# A minibinder against a STAS/SEC14 domain protein

The target is a STAS/SEC14 domain-containing protein from Gammaproteobacteria, possibly a single domain of the full protein.

Target sequence: MVNKKFSAHGDVHAHFLQERRILSISLSGPFNLEFILKYQRVVGAEREKIQVPCWASLVNVHGLALAPMEATADAQLIVDEAVDSGLVATAVVLHETEGLALQQKFWSKIYDASTLPFQFFSDSSAASDWLVEKIASGMQRHNVYQSRNITR

Starting binder, 68 residues: MTFDEFYEKVSKKGNYNDPEDTDFTISDLDEVIEENPDLEVDAYREGDYIVAHASLDGKEMEAYFRIK

Folding the sequences together gives this model.
Amino acid sequence: MVNKKFSAHGDVHAHFLQERRILSISLSGPFNLEFILKYQRVVGAEREKIQVPCWASLVNVHGLALAPMEATADAQLIVDEAVDSGLVATAVVLHETEGLALQQKFWSKIYDASTLPFQFFSDSSAASDWLVEKIASGMQRHNVYQSRNITR
Amino acid sequence: MTFDEFYEKVSKKGNYNDPEDTDFTISDLDEVIEENPDLEVDAYREGDYIVAHASLDGKEMEAYFRIK
Repeated sequence: MVNKKFSAHGDVHAHFLQERRILSISLSGPFNLEFILKYQRVVGAEREKIQVPCWASLVNVHGLALAPMEATADAQLIVDEAVDSGLVATAVVLHETEGLALQQKFWSKIYDASTLPFQFFSDSSAASDWLVEKIASGMQRHNVYQSRNITR
Repeated sequence: MTFDEFYEKVSKKGNYNDPEDTDFTISDLDEVIEENPDLEVDAYREGDYIVAHASLDGKEMEAYFRIK
């Protein structure tokens, strides 16, 4: 047996948009458990390039994006790690309208376990505008903290 | 429809674990979810169907929904 390139199911692409401070993530489902490792590798590598204190993620989801229940716990850990590294908001765009409420419920399980602001959008442009606002608010809080911390 | 209405329909027909007998569609599942925000749903795709385990207020069921 030589077909080892089928161990993960699902596609992921990530690119950090430096000007807007948005990590753009594109996903295509359905997903298996092995996909979580692929996601961590691809997205993690792009996250390591981020050198700003506040940034946001735009997640574009294609196909009927459902995963096994075990994937939810791993995804929650990934979100927690991203928040620790400066993630201030996530926007999720679900492009498949079939089963939209079902998909929203699945994705909400990932984010509702955290304090991270998140929102669903039907349009990437509206999502990006919302994220830019969240980044600006995060930077304002960061700058106020820095200006008030005058040490001896 | 409400989850109680859905539960009654599935229980009355006795076919909620048979994808060939289901009259439910993914749109019906979405409606149940939208009308019942506290509903717990764990679902996955099996070919042309969604298999959903749903529970609310101590009632649990598993049913098949056609993907149109």

The target's site centers on a helix running from Leu100 to Lys109, entered through Glu98 and Gly99. Nearby lie Pro30, Phe31 and a largely nonpolar stretch from Leu64 to Thr72. All structures and binding changes here come from a computational model, and none is measured. Each mutant is made from, and compared with, the best design so far, called the incumbent.

## Binder helix 2 and its neighbors

The first mutant is L29I+D30W. Binder Leu29 rests on target Leu102, while binder Asp30 touches target Gly99 and Ala101 and hydrogen-bonds to the backbone of Leu100, Ala101 and Leu102. Under these swaps, predicted binding is worse. The pose shifts, Ile29 has no stable contact, and Trp30 lies against target Leu64, Glu98, Gly99 and Leu102 without the hydrogen bonds. Their loss is a likely cause, though L29I may contribute.

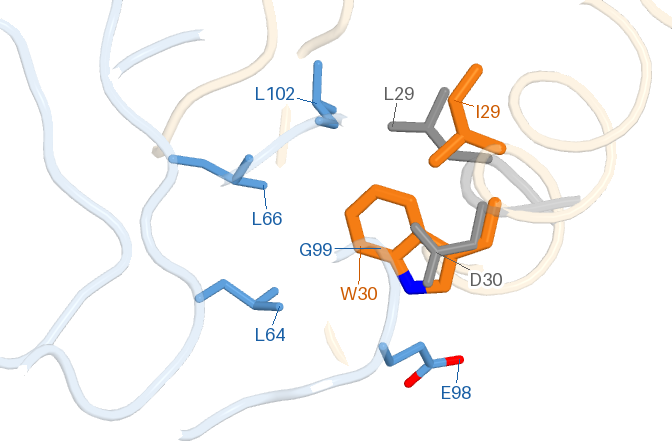
L29I+D30W near target Leu64, Glu98, Gly99 and Leu102, with old side chains overlaid in gray, new ones in orange and target residues in blue. Dashes in these pictures mark polar contacts in a single prediction; the text goes by what most predictions agree on, which may be fewer bonds.

I26V shortens a binder side chain that touches target Leu64, Glu98 and Gly99. Relative to the incumbent, modelled binding is about the same. Val26 keeps Leu64 and Glu98, suggesting that the Gly99 contact matters little.

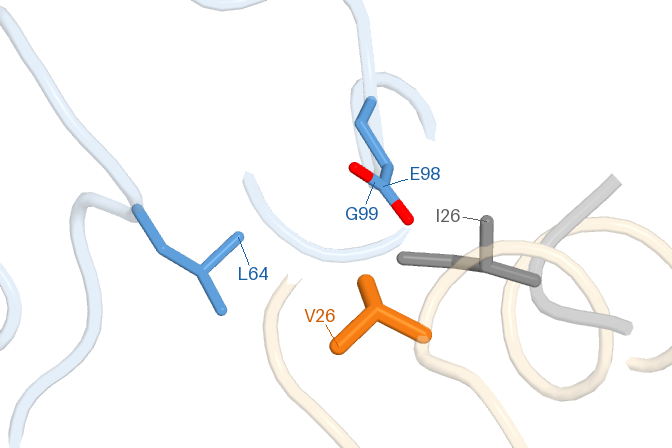
I26V beside target Leu64, Glu98 and Gly99.

D30N removes the charge from the binder aspartate that bonds to the target backbone. The prediction is probably no real difference in affinity. Asn30 makes the same contacts. The first turn of a helix exposes backbone NH groups, and a side-chain oxygen from either residue can plausibly cap them.

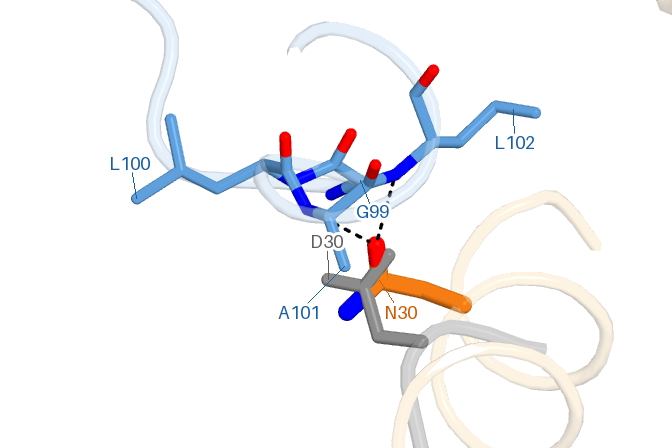
D30N with target Gly99, Leu100, Ala101 and Leu102.

In E34Y+A43L, binder Glu34 starts against target Ala101, and binder Ala43, on strand 1, against target Leu102. The pair is expected to weaken the complex. Tyr34 only grazes Ala101, while Leu43 reaches both Leu102 and Phe106. The lost contact at 34 or crowding at 43 could be responsible.

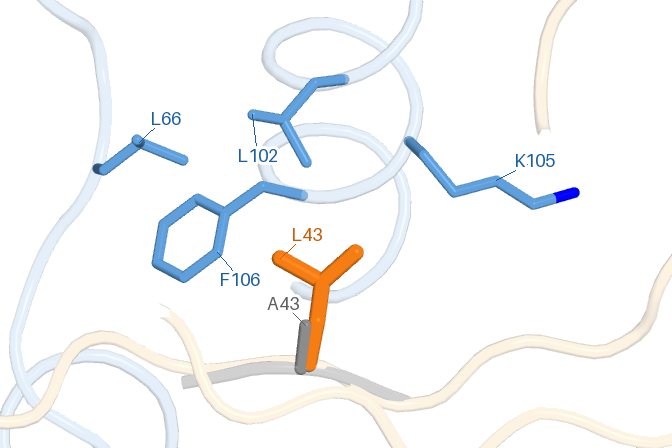
A43L near target Leu66, Leu102, Lys105 and Phe106.

D30H+A43Y puts rings in place of the binder's capping aspartate and the alanine facing target Leu102. Under these swaps, computed binding is far worse. The binder cannot be placed with confidence, so there are no contacts to interpret. Histidine may fit the cap poorly, and tyrosine may be too large.

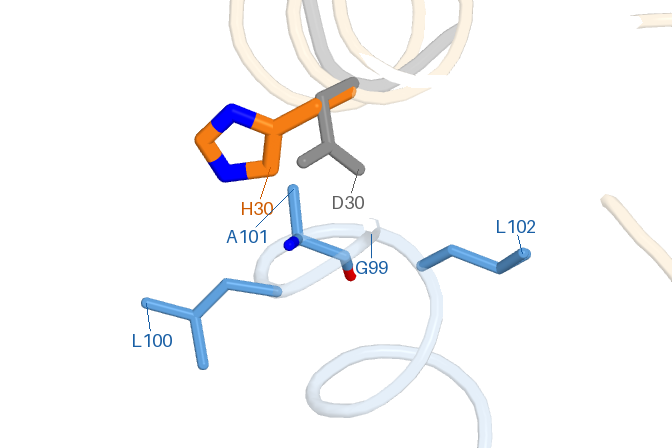
D30H overlaid on the incumbent's pose, with target Gly99 through Leu102.

D30R+E34D changes the same aspartate and the binder glutamate touching target Ala101. Predicted binding deteriorates sharply. Again no reliable pose emerges. Arginine donates hydrogen bonds where the helix end presumably needs an acceptor, although its effect is not separated from that of E34D.

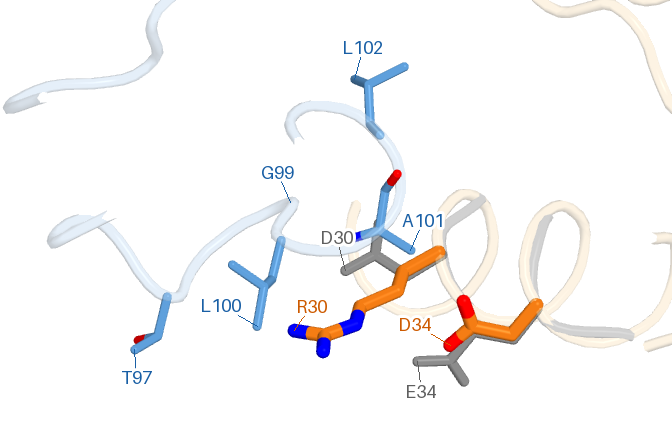
D30R+E34D overlaid on the incumbent's pose, with target Thr97 and Gly99 through Leu102.

## The binder's sheet and the target's loops

R45L replaces a binder arginine on strand 1 that only brushes target Leu64. The model's read is a probable gain in affinity. Leu45 nestles against target Leu66, Ala67 and Pro68 and forms a backbone-to-backbone hydrogen bond with Ala67. Binder Tyr44 gains target Met69 and binder Ile50 gains Leu66, while binder Val41 loses its backbone bond to target Lys109. A nonpolar side chain likely lets the strand settle against this greasy loop. R45L is carried forward.

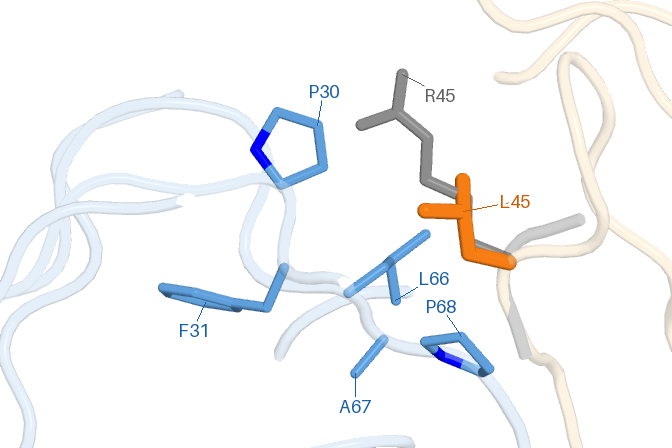
R45L with target Pro30, Phe31, Leu66, Ala67 and Pro68.

L45E+I50L changes that leucine along with binder Ile50, which touches target Leu66 and Leu102. The swaps are expected to weaken the complex greatly. Glu45 touches only target Pro30, the Ala67 bond is gone, and Leu50 makes only faint contacts. Like arginine, glutamate probably suits the nonpolar loop poorly, but I50L may share the blame.

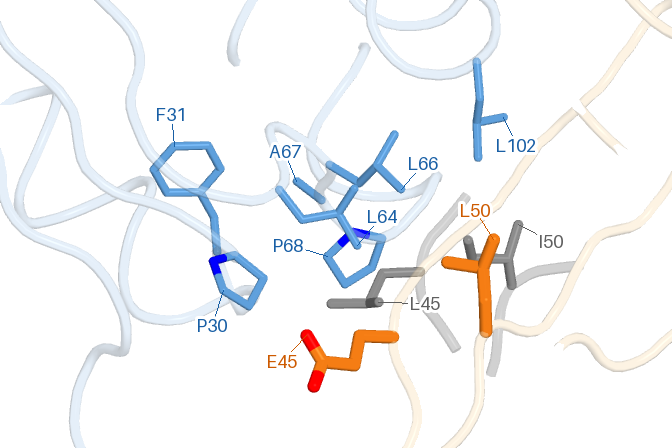
L45E+I50L near target Pro30, Leu64, Leu66, Ala67, Pro68 and Leu102.

## The start of the target helix

I26L+D30N alters binder Ile26, now against target Glu98, Gly99 and Leu102, and the capping Asp30. Under this pair, predicted binding is better. Both new residues keep the same partners, so the contacts do not explain the gain. D30N alone was neutral earlier, which hints at a better fit for leucine, but I26L is never tested alone. Both swaps join the incumbent.

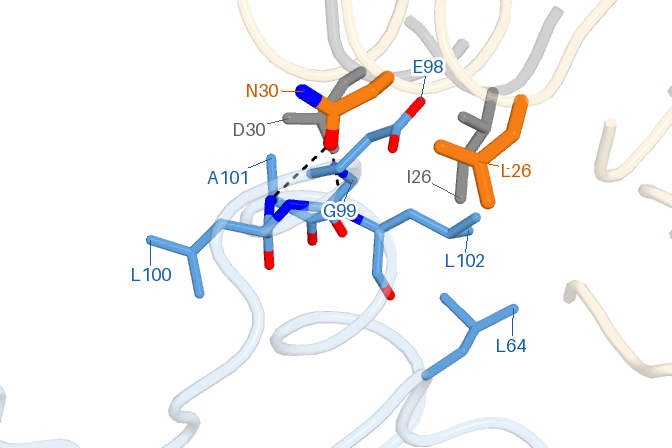
I26L+D30N with target Leu64 and Glu98 through Leu102.

N30A+L39Q replaces the binder's capping asparagine and its loop residue Leu39, whose backbone bonds to target Lys105. Modelled binding falls steeply. Ala30 scarcely reaches target Gly99, Gln39 has no lasting contact, and binder Leu26 and Ile33 lose target Leu102 and Ala101, respectively. Alanine cannot cap a helix with its side chain, which probably loosens the whole patch, though L39Q is not ruled out.

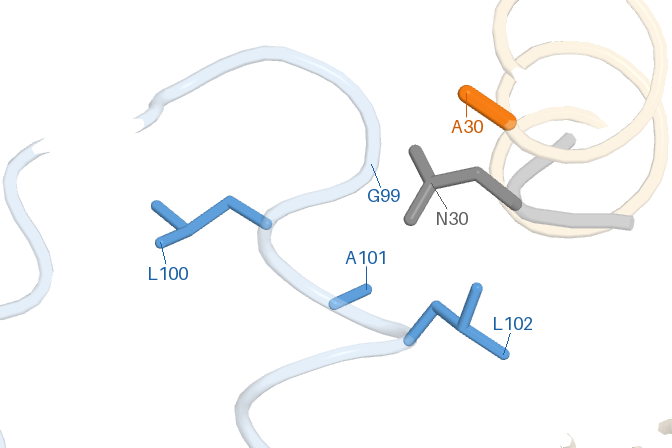
N30A with target Gly99, Leu100, Ala101 and Leu102.

## The rim and the binder's body

F6L+M61V changes binder residues in helix 1 and strand 3, neither in regular contact with the target. The prediction is a probable gain in affinity. The new residues make no stable contact either, so the interface offers no explanation, although altered packing within the binder is possible. Both swaps are kept.

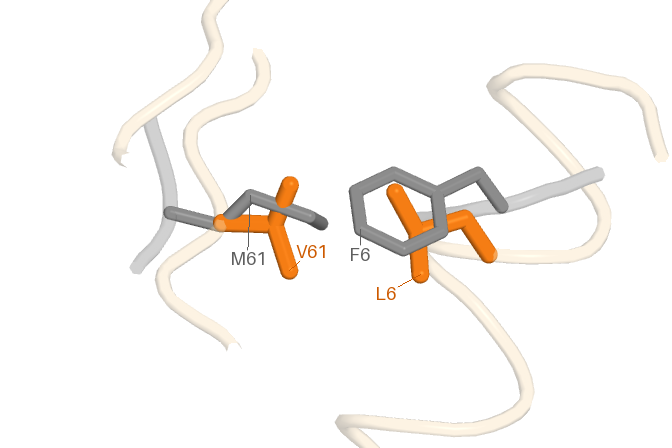
F6L+M61V, with no target residue close enough to draw.

L39F enlarges a binder loop residue that by now only skims target Lys105. It is expected to weaken the complex. Phe39 makes a backbone hydrogen bond to Lys105, so the contacts do not account for the loss. The ring may sit poorly within the binder.

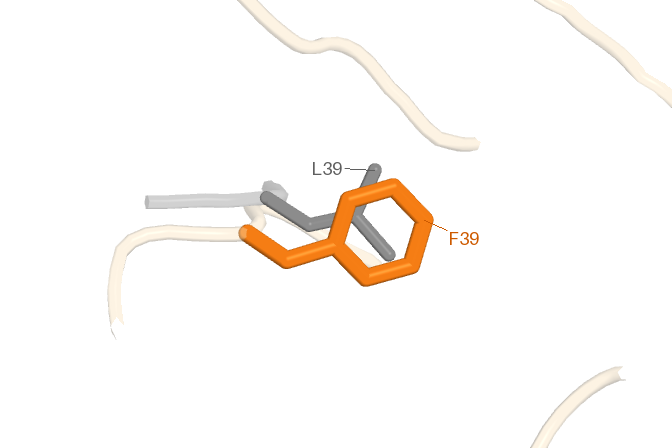
L39F, with no target residue close enough to draw.

K13L+E40D changes binder residues in helix 1 and strand 1 that have no consistent target partner. Under these swaps, computed binding is essentially unaffected. Neither new residue engages the target, which fits that result.

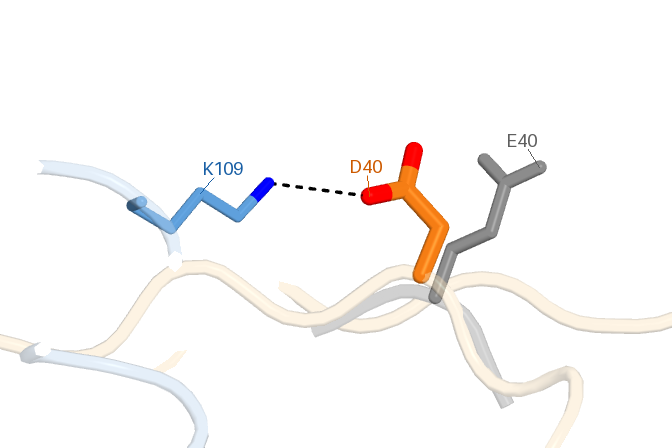
E40D near target Lys109.

F24M replaces a binder loop residue that has no settled contact with the target. Predicted binding stays about level with the incumbent. Met24 also stays clear, and the loop apparently tolerates either side chain.

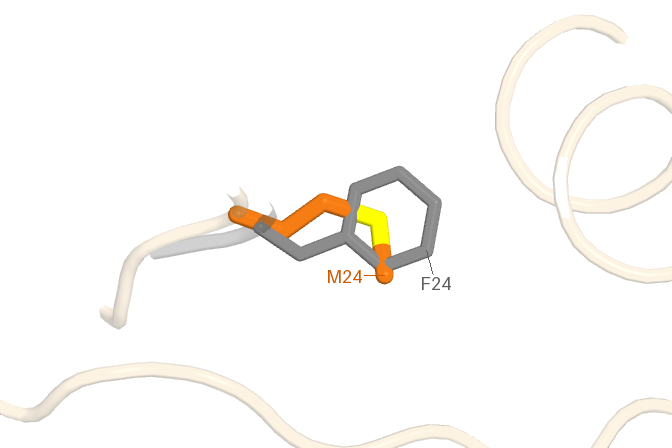
F24M, with no target residue close enough to draw.

Y49Q+E62K changes binder residues on strands 2 and 3, both without lasting target contacts. The model's read is a probable loss in affinity. The new residues also miss the target, but contacts shift elsewhere. Binder Leu29 loses target Leu102 and binder Tyr44 loses target Pro68 and Phe106, while binder Ala43 and Ile50 gain target Leu102 and Leu64, respectively. An indirect change in how the sheet sits is plausible.

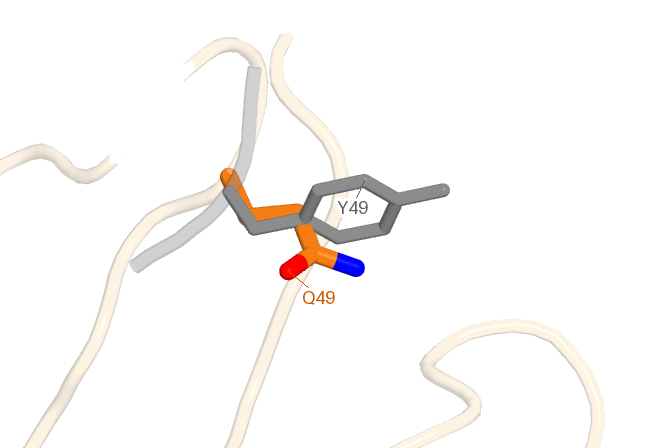
Y49Q, with no target residue close enough to draw.

## Across the center of the interface

N30D+I50V restores aspartate at the binder's cap and shortens binder Ile50, which rests on target Leu66. The pair is expected to weaken the complex greatly. Asp30 keeps the capping bonds and adds one to target Gly99, but Val50 makes only marginal contacts. Binder Leu45 loses its bond to target Ala67, and binder Tyr44 loses target Phe106. Since aspartate and asparagine were interchangeable earlier, I50V is the likelier cause, though it is not isolated.

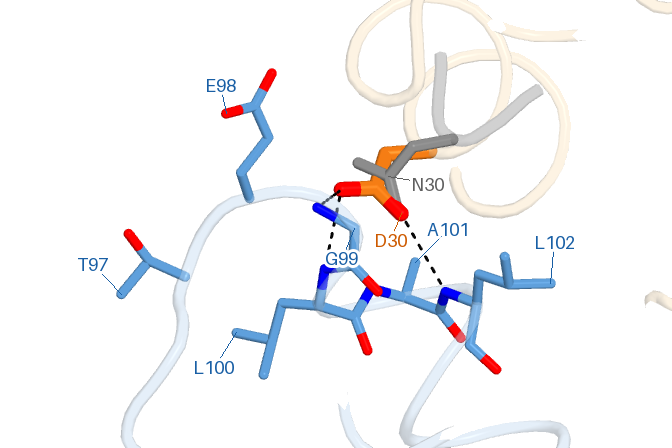
N30D with target Thr97 through Leu102.

V41W+L45I changes binder Val41, against target Lys105, and binder Leu45, against target Pro30 and Leu66 through Pro68. Under these swaps, predicted binding is far worse. Ile45 keeps all of leucine's contacts, Trp41 adds target Leu102, and binder Tyr44 gains a hydrogen bond to target Lys109. However, binder Asn30 loses its bond to target Leu100, and both it and binder Ile33 lose their packing against Ala101. The tryptophan may wedge helix 2 away from the target.

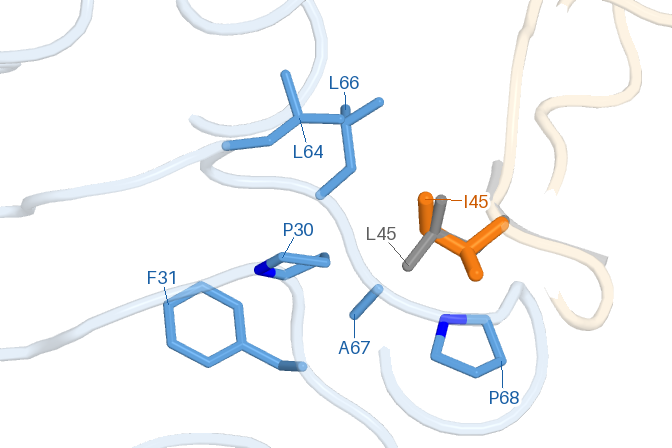
L45I with target Pro30, Phe31, Leu64, Leu66, Ala67 and Pro68.

In P37S+A43F, binder Pro37 starts in light contact with target Lys105, and binder Ala43 with target Leu102 and Phe106. Modelled binding deteriorates sharply. Ser37 has no stable contact, while Phe43 presses on target Leu66, Met69, Leu102 and Phe106. Binder Tyr44 loses target Pro68 and Phe106, and the bond from binder Leu45 to target Ala67 disappears. The ring probably props the strand off the surface, although losing proline could also unsettle the loop.

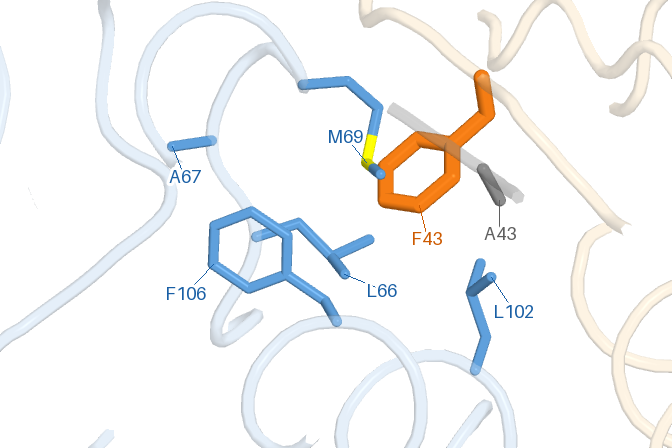
A43F with target Leu66, Ala67, Met69, Leu102 and Phe106.

## What the target wants

The best design carries F6L+I26L+D30N+R45L+M61V. It has a confidently modelled interface and is predicted to bind far better than the starting binder.

Final sequence: MTFDELYEKVSKKGNYNDPEDTDFTLSDLNEVIEENPDLEVDAYLEGDYIVAHASLDGKEVEAYFRIK

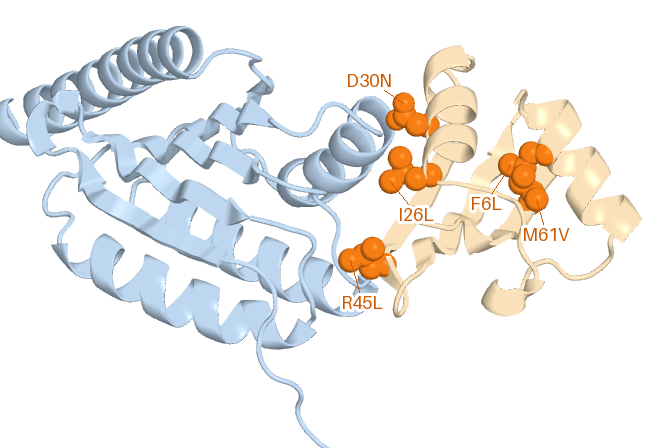
The final complex, with the target pale blue, the binder pale orange and side chains that differ from the start as orange spheres.

The predictions favor two anchors. One is a short hydrogen-bond acceptor, Asn or Asp, at binder position 30, capping the backbone of target Leu100 through Leu102. Binder Leu26, Leu29 and Ile33 surround it with aliphatic packing on target Leu102. The other is leucine at binder position 45, against target Pro30 and Leu66 through Pro68, with a backbone bond to Ala67.

Around these anchors, binder Ile50 covers target Leu66, and binder Tyr44 spans target Pro68, Met69 and Phe106. At the edges, binder Val41 meets target Lys105, binder Asp42 forms a salt bridge with target Lys109, and binder Ile67 touches target Leu64. Away from the interface, Leu6 and Val61 are favored as a pair.

The predictions argue against charge at binder position 45, Ala, His, Arg or Trp at 30, phenylalanine at 39, larger side chains at 41 and 43, and replacing Ile50. Most of these warnings come from paired swaps, so they are tentative for any single position. Added bulk that reaches more of the target is not favored when it costs the hydrogen bonds at either anchor.